# Antibody Fv substitutions at the surface of a Sphingomonadales excisionase

A helical lysine, flanked by hydrophobic side chains, was the most distinctive residue of the site on this Sphingomonadales excisionase. The structures and the effects of each sequence change were computed, not measured.

Target sequence: MGTTSTIEPIALPPKMAFAAIGVGVTKGYELIAAGELETFKIGRATRITTSSIKALVARRLEAQSKDAA

Starting Fv: VH: QVQLVESGGGLVQPGGSLRLSCAASGLTLSNDWMNWVRQAPGKGLEWVSVILRSGNTFYADSVKGRFTISRHNSKNTLYLEMNSLRPEDTAVYYCARLGIDYGTSEYVWGQGTTVTVSS VL: DIQLTQSPSSLSASVGDRVTITCQASQDIFFFLNWYQQKPGKAPKLLIYDASNLHTGVPSRFSASGSGTDFTFTISSLQPEDIATYYCQHDLSLLSPHPTFGGGTKVEIK

Modelled complex:
């Protein structure tokens, strides 16, 4: 993983991650289940890596551009 | 070691044309969004163009219709074809991977190639 | 299009001073903002990615924070080698498939 040199990956709580990609809770957890968002736990709390969020945004922009052509 | 090396810059008259090249090593260009970014003397960084993994392209308004970004996958080389050059296109041109692909954290810039458009 | 407004455009400070640079985005860009350092005659160098993450090998005196539209970059104790121009850069978001750069902040030693 090519994240920072810090011990922990940079990550957001699910609510913030879903807002950044423009989806609701139901779709957000569907994306997690599909493996499109990378997660880990801190205790019981789920965190979503910023690298996977950015990768998903890039994939959606690529799909959007193709559709617009 | 990941490396981007630009070439093809030079002195050209207004209205002229140049083709810039960016040779990549240590990475596969078709796996990433690849950008051209320029910097006029004494000025800030200005995004010029991007080519997506899909091959779709986008351009800054200042270069639309005059510049064409492309890549040659088997040569692992990015290109910027510049036509109808103007004095305001004078700049150092960088090719850059700006970190879109999941699984890499490498933000890579070349050292730049200089384009001077002058009568 | 996303526009980034950096402040100040230039500053002078003494060695050891705390330096703060701000970047304001024209729209909510969440955490999709990076900070670069550029020394004269060199390509830009990434310092901070995704709003607050220190890139590998970057000294800990550099830090950044913010989300949404308001972002801050800080050098906790300015060193002579930190003389450079600093740029914020909007990575990519659902609003725009292309990056944008702020106007830059030139940092000099008094």
């Amino acid at each position: 993983m090519g994240t920072t040199s810090t011990i922990e990956p940079i990550a957001l709580p699910p609510k913030m991650a879903f807002a950044a990609i423009g989806v609701g809770v139901t779709k957000g957890y569907e994306l997690i289940a599909a493996g499109e968002l990378e997660t880990f736990k801190i205790g019981r709390a789920t965190r979503i890596t910023t690298s996977s969020i950015k990768a998903l945004v890039a994939r959606r922009l690529e799909a959007q551009s193709k559709d617009a052509a | 070691q990941v490396q981007l090396v630009e070439s093809g810059g030079g002195l050209v008259q207004p209205g002229g044309s140049l083709r810039l090249s960016c040779a990549a090593s240590g990475l596969t260009l078709s796996n990433d969004w690849m950008n051209w970014v320029r910097q006029a003397p004494g000025k800030g960084l200005e995004w010029v163009s991007v080519i997506l993994r899909s091959g779709n392209t986008f351009y800054a308004d200042s270069v639309k219709g005059r510049f064409t970004i492309s890549r040659h996958n088997s040569k692992n080389t990015l290109y910027l074809e510049m036509n109808s050059l103007r004095p305001e296109d004078t700049a150092v041109y960088y090719c850059a991977r700006l970190g879109i692909d999941y699984g890499t954290s490498e933000y890579v810039w070349g050292q730049g190639t200089t384009v001077t458009v002058s009568s | 299009d996303i526009q980034l407004t950096q402040s100040p455009s230039s500053l002078s400070a003494s060695v050891g001073d705390r330096v703060t640079i701000t970047c304001q985005a024209s729209q909510d860009i969440f955490f999709f903002l990076n900070w670069y350092q550029q020394k004269p005659g060199k390509a830009p160098k990434l310092l901070i990615y995704d709003a607050s993450n220190l890139h590998t090998g970057v000294p800990s005196r550099f830090s950044a924070s913010g989300s949404g539209t308001d972002f801050t970059f800080t050098i906790s104790s300015l060193q002579p080698e930190d003389i450079a121009t600093y740029y914020c850069q909007h990575d990519l978001s659902l609003l725009s498939p292309h990056p944008t750069f702020g106007g830059g902040t030139k940092v000099e030693i008094k």

Numbering was sequential along each chain. Antibody residues are marked VH or VL, and unmarked residues belong to the target. The lysine, Lys54, initially formed salt bridges with VL Asp50 and VL Asp91, while Glu62, further along the helix, met VH Trp33 and VH Arg53. Each round modified the best design so far, called the parent sequence.

## The interface rim and the Glu62 region

Round 1 put glutamine in place of both VH Asn56 and VL Thr56, and glutamate in place of VL Phe31. The modelled interaction got weaker, and no reliable pose emerged. VH Asn56 had only grazed the target and VL Thr56 had made no steady contact, but VL Phe31 had rested against Leu12, Thr50 and Ile53. A charge on that largely nonpolar patch was the likeliest cause, although it was not tested alone.

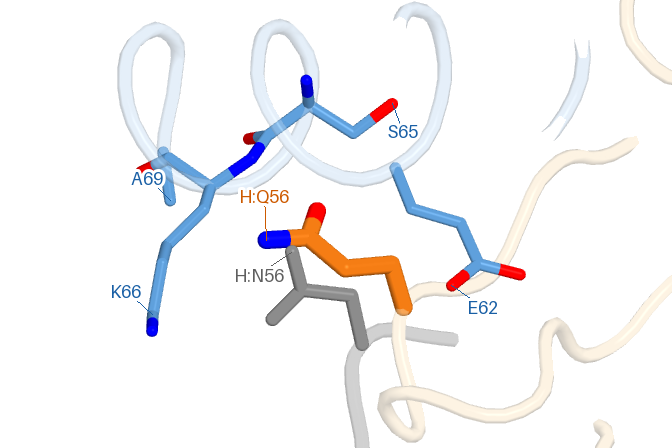
Glutamine in place of VH Asn56 near Glu62, Ser65 and Lys66, with the old side chain gray, the new one orange and target residues blue. Dashes in these pictures mark polar contacts in a single prediction; the text goes by what most predictions agree on, which may be fewer bonds.

With valine in place of VL Leu92 in round 2, predicted binding was essentially unchanged. Leucine had brushed Val57 and Leu61, and the shorter valine brushed only Leu61. VL Leu94 gained packing on Leu61 while VL Asp91 lost its salt bridge to Lys54, changes that may have offset each other. The parent sequence was kept.

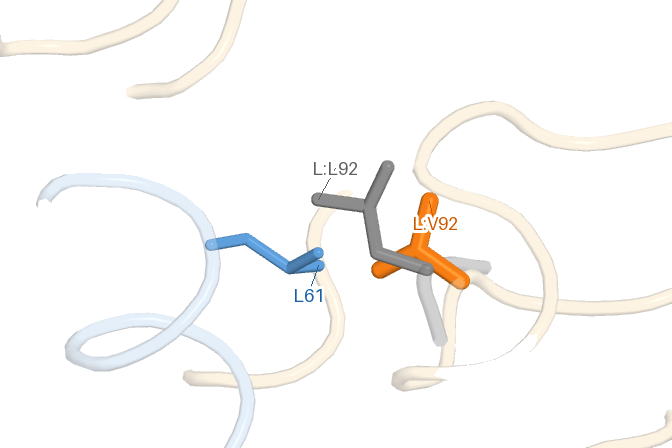
Valine in place of VL Leu92, beside Leu61.

Round 3 combined lysine in place of VH Trp33, glutamate in place of VH Arg53 and tyrosine in place of VL Leu94. The predicted effect was strongly negative, leaving the binding geometry uncertain. Tryptophan had covered Ala58, Leu61 and Glu62, arginine had paired with Glu62, and leucine had lain against Ile21, Val57 and Arg60. Lost ring packing, repulsion from Glu62 and crowding by tyrosine could each have contributed.

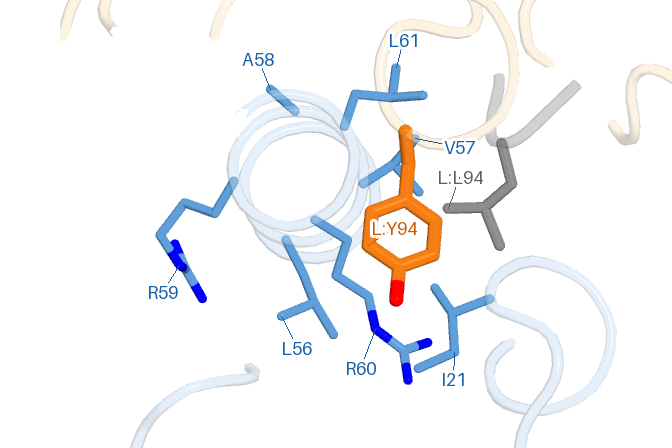
Tyrosine in place of VL Leu94, overlaid on the parent pose near Ile21, Val57 and Arg60.

Isoleucine in place of VL Leu54, in round 4, had a neutral predicted effect and was not retained. Neither isomer made steady contact with the target.

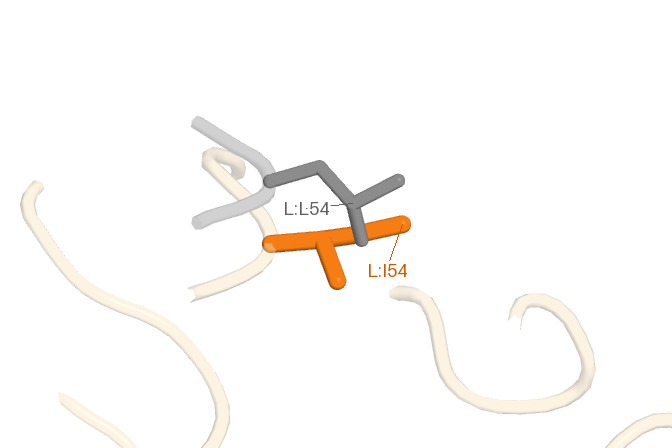
Isoleucine in place of VL Leu54, with no target residue close enough to be drawn.

Round 5 tested histidine in place of VH Trp33, and the modelled interaction got much weaker. The Fv could no longer be placed with confidence. Tryptophan had combined broad packing over Ala58, Leu61 and Glu62 with a hydrogen bond to Glu62. Histidine can also donate a hydrogen bond, so this isolated substitution suggested that the indole's size and reach mattered.

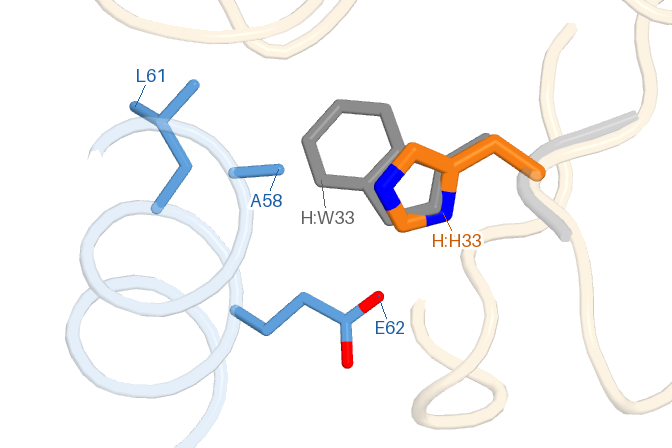
Histidine in place of VH Trp33, overlaid on the parent pose beside Ala58, Leu61 and Glu62.

## CDR-H2 and the VL loops

Round 6 introduced histidine in place of VH Arg53, leucine in place of VL Phe31 and arginine in place of VL Asn53. Predicted binding was improved, and this variant became the parent sequence. VL Arg53 kept the packing on Ile10 and reached the Glu8 backbone with a new hydrogen bond. VL Leu31 held only Leu12, but neighboring VL Phe32 took over Thr50 and Ile53, and VL Leu92 settled against Lys54. VH His53 retained a backbone hydrogen bond with Glu62 without the salt bridge. No single substitution could be credited.

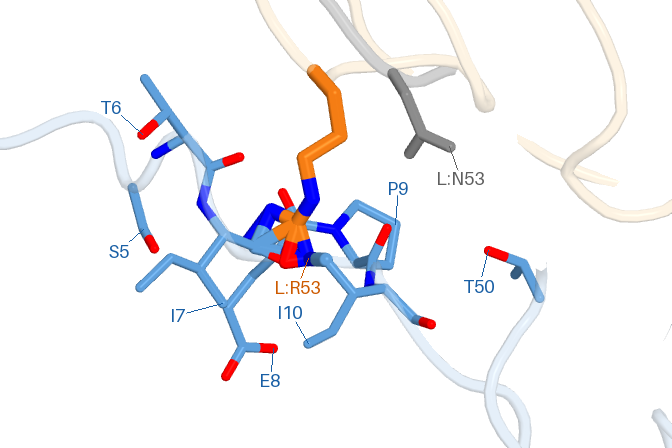
Arginine in place of VL Asn53, near Glu8, Pro9 and Ile10.

Proline in place of VH Leu52 and isoleucine in place of VL Phe32 sharply reduced predicted binding in round 7, and no dependable pose remained. The leucine had contacted Leu61 and Glu62, while the phenylalanine had spanned Leu12, Thr50, Ile53 and Lys54. Isoleucine probably could not cover the same area, and proline may have distorted CDR-H2.

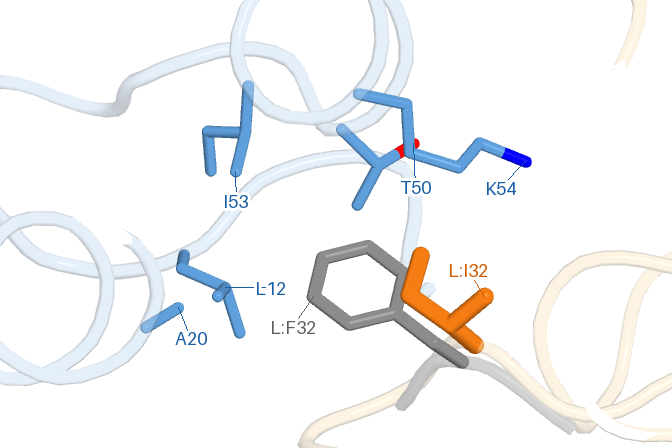
Isoleucine in place of VL Phe32, overlaid on the parent pose among Leu12, Thr50, Ile53 and Lys54.

In round 8, aspartate in place of VH His53, asparagine in place of VH Ser54 and alanine in place of VL Asp50 made the modelled interaction far weaker. The complex was not confidently resolved. Both VH residues had hydrogen-bonded with Glu62, which a nearby aspartate might repel. Alanine could supply neither the hydrogen bond to Thr50 nor the salt bridge to Lys54 that VL Asp50 had provided.

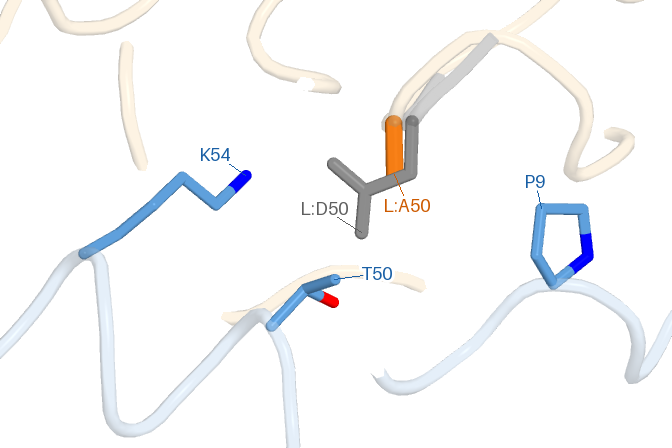
Alanine in place of VL Asp50, overlaid on the parent pose near Thr50 and Lys54.

Round 9 placed histidine at VH Asn56, arginine at VL Leu92 and aspartate at VL Leu94. The predicted effect was heavily negative, with no trustworthy pose. The asparagine had bonded to the Glu62 backbone and touched Ser65. VL Leu92 had packed against Lys54 and Val57, and VL Leu94 against Ile21. Charges probably suited these hydrophobic contacts poorly, particularly an arginine beside Lys54.

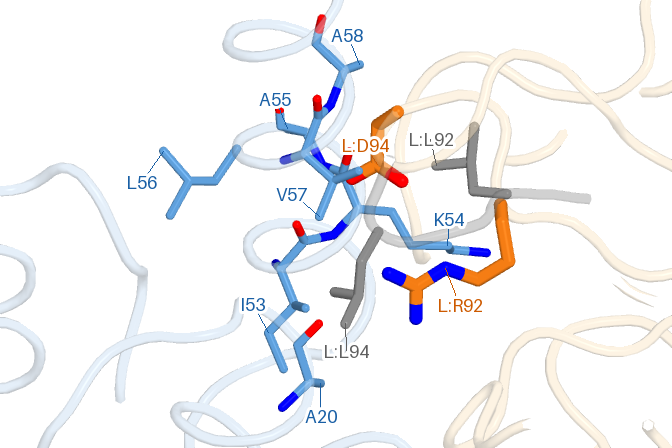
Arginine in place of VL Leu92 and aspartate in place of VL Leu94, overlaid on the parent pose near Ala20, Lys54 and Val57.

## Aromatic positions in VH and VL

Round 10 put tyrosine in place of both VH Phe58 and VL Phe30. The modelled interaction got stronger, and both were carried forward. VH Phe58 had lacked a steady contact in the parent sequence, whereas the tyrosine hydrogen-bonded to Gln64, presumably through its added hydroxyl. VL Tyr30 preserved the ring packing on Ala19 and Ala20. The new bond was a possible explanation, but the substitutions were not separated.

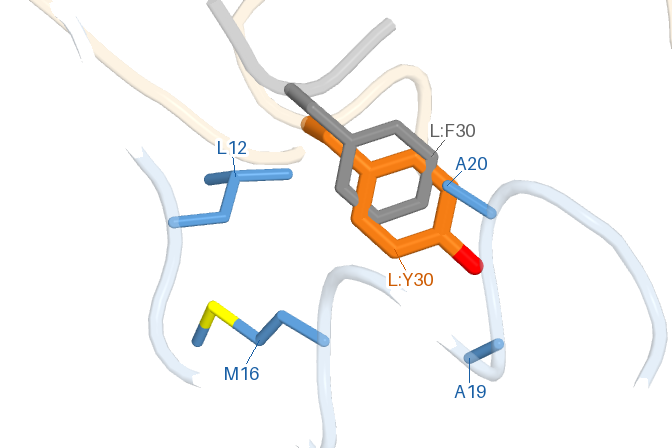
Tyrosine in place of VL Phe30, near Met16, Ala19 and Ala20.

For round 11, with arginine in place of VH Tyr58, asparagine in place of VL Phe32 and lysine in place of VL Ser52, predicted binding was greatly reduced. The pose became uncertain. The tyrosine had bonded to Gln64, and the serine had only skimmed Ile10. As in round 7, losing the VL Phe32 ring from the patch between Leu12 and Lys54 was a plausible cause, again alongside other changes.

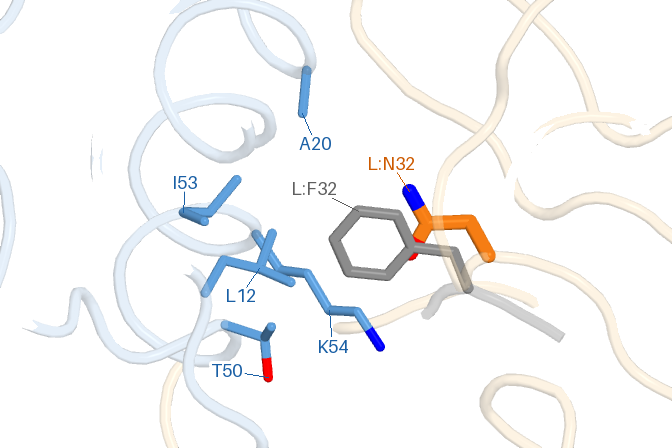
Asparagine in place of VL Phe32, among Leu12, Thr50, Ile53 and Lys54.

Glutamine in place of VH Tyr58 and glycine in place of VL Pro97 had a large negative predicted effect in round 12. No convincing arrangement of the complex was found. Glutamine may have been too short to reach Gln64 as tyrosine had. Glycine removed a side chain that had rested on Leu61 and may also have loosened CDR-L3.

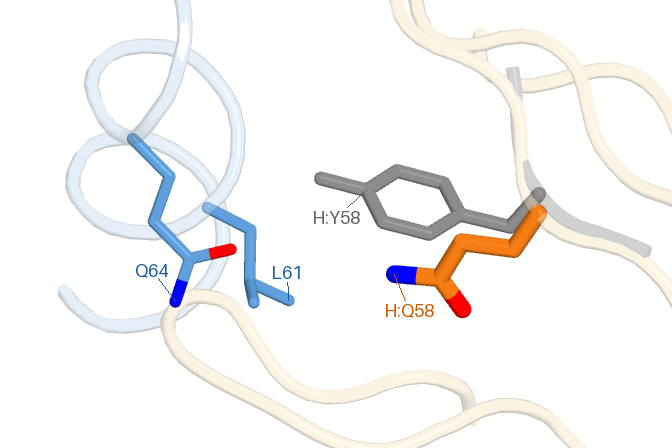
Glutamine in place of VH Tyr58, overlaid on the parent pose near Leu61 and Gln64.

## CDR-L3 and the Lys54 region

Round 13 examined valine in place of VL Leu95. The predicted effect was positive, and the variant became the parent sequence. Leucine had made only glancing contact with Leu61 and Gln64, and valine with Leu61 alone. Elsewhere, VH Ile100 and VL Leu94 gained packing on Val57, while VL Pro97 lost it on Leu61. The benefit therefore appeared indirect, perhaps because the smaller side chain let the loops seat differently.

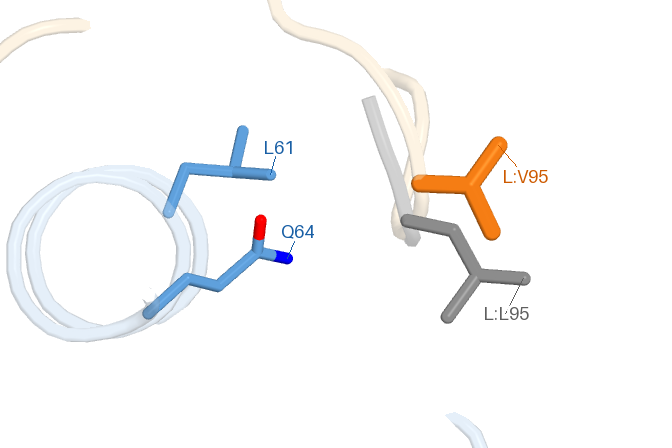
Valine in place of VL Leu95, near Leu61 and Gln64.

Arginine in place of VL His98 left predicted binding about the same in round 14 and was not adopted. Neither residue engaged the target steadily. The hydrogen bond from VH Tyr58 to Gln64 disappeared, which cautioned against attributing the round 10 gain to that bond alone.

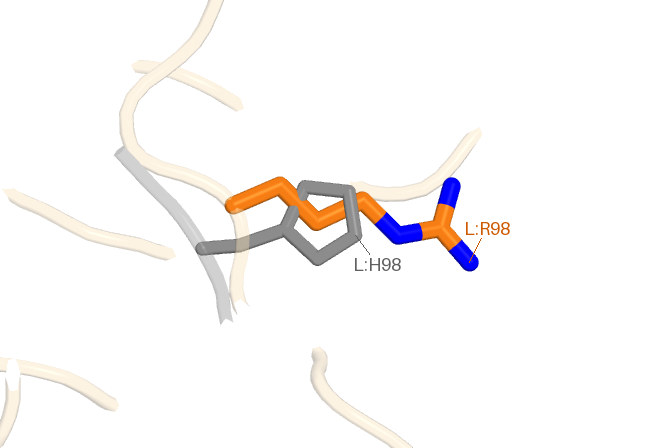
Arginine in place of VL His98, with no target residue within drawing range.

Round 15 combined asparagine in place of VL Asp50, serine in place of VL Val95 and methionine in place of VL Ser96. The modelled interaction got much weaker, although a pose persisted. Asparagine kept the Ile10 packing and Thr50 hydrogen bond but lost the Lys54 salt bridge, suggesting that the charge mattered. The substituted CDR-L3 positions remained peripheral. However, VH Ile100 also lost its contacts with Lys54 and Val57, and VH Tyr58 its bond to Gln64, so the cause may have been shared.

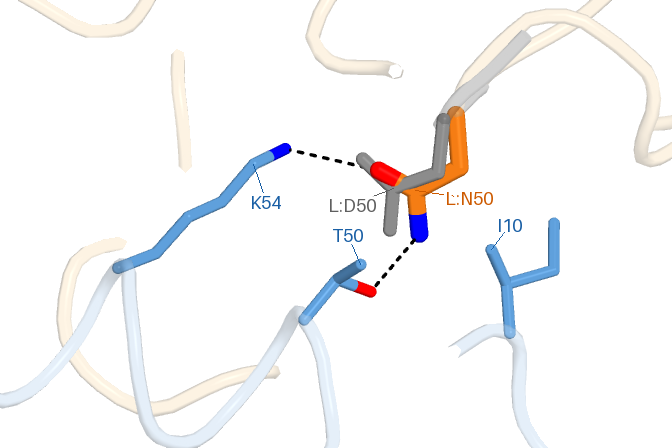
Asparagine in place of VL Asp50, beside Ile10, Thr50 and Lys54.

In round 16, proline in place of both VL Leu31 and VL Leu92, with leucine in place of VL Asp50, severely reduced predicted binding. The Fv had no well-defined placement. VL Leu31 had contacted Leu12, and VL Leu92 had contacted Lys54 and Val57. The prolines may have strained their loops, and leucine could not reproduce the aspartate's polar bonds to Thr50 and Lys54.

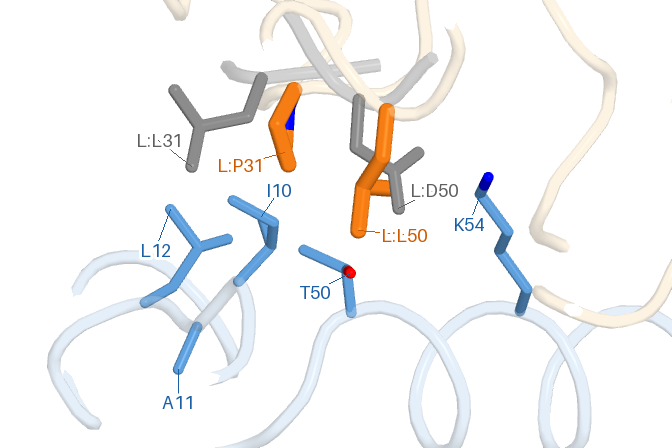
Leucine in place of VL Asp50 and proline in place of VL Leu31, overlaid on the parent pose near Ile10, Leu12, Thr50 and Lys54.

## The interface as a whole

The best design came from round 13, with a confidently modelled interface and predicted binding far better than at the start. It carried His53 and Tyr58 in VH, and Tyr30, Leu31, Arg53 and Val95 in VL.

Final Fv: VH: QVQLVESGGGLVQPGGSLRLSCAASGLTLSNDWMNWVRQAPGKGLEWVSVILHSGNTYYADSVKGRFTISRHNSKNTLYLEMNSLRPEDTAVYYCARLGIDYGTSEYVWGQGTTVTVSS VL: DIQLTQSPSSLSASVGDRVTITCQASQDIYLFLNWYQQKPGKAPKLLIYDASRLHTGVPSRFSASGSGTDFTFTISSLQPEDIATYYCQHDLSLVSPHPTFGGGTKVEIK

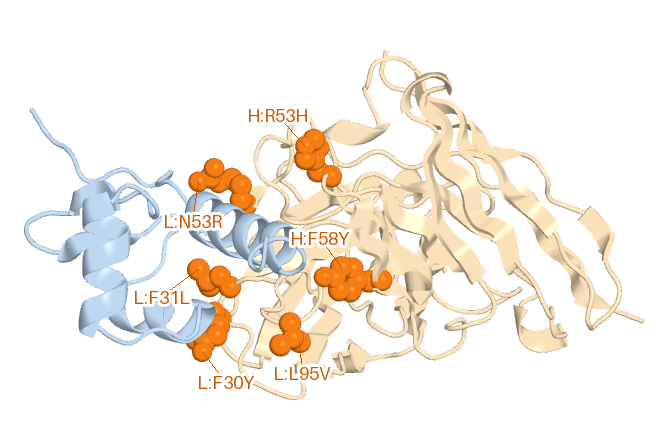
The final complex, with the target pale blue, the Fv pale orange and side chains that differ from the start as orange spheres.

The predictions favored a large aromatic hydrogen-bond donor at VH position 33, over Ala58, Leu61 and Glu62, with neutral polar CDR-H2 residues around Glu62. Around Lys54, they favored a carboxylate at VL position 50 and an aromatic ring at VL position 32 that extended to Leu12, Thr50 and Ile53. Hydrophobic side chains at VH position 100 and VL positions 92 and 94 suited the surface around Val57, with valine preferred to leucine at VL position 95. At the edges, the favored combinations included arginine toward the Glu8 backbone and tyrosines toward Gln64 and over Ala19 and Ala20.

The clearest change to avoid was shrinking VH Trp33. Evidence from combined substitutions also argued against neutralizing VL Asp50, removing the VL Phe32 ring, placing acids beside Glu62, charging hydrophobic contacts and introducing proline at contacting loop positions.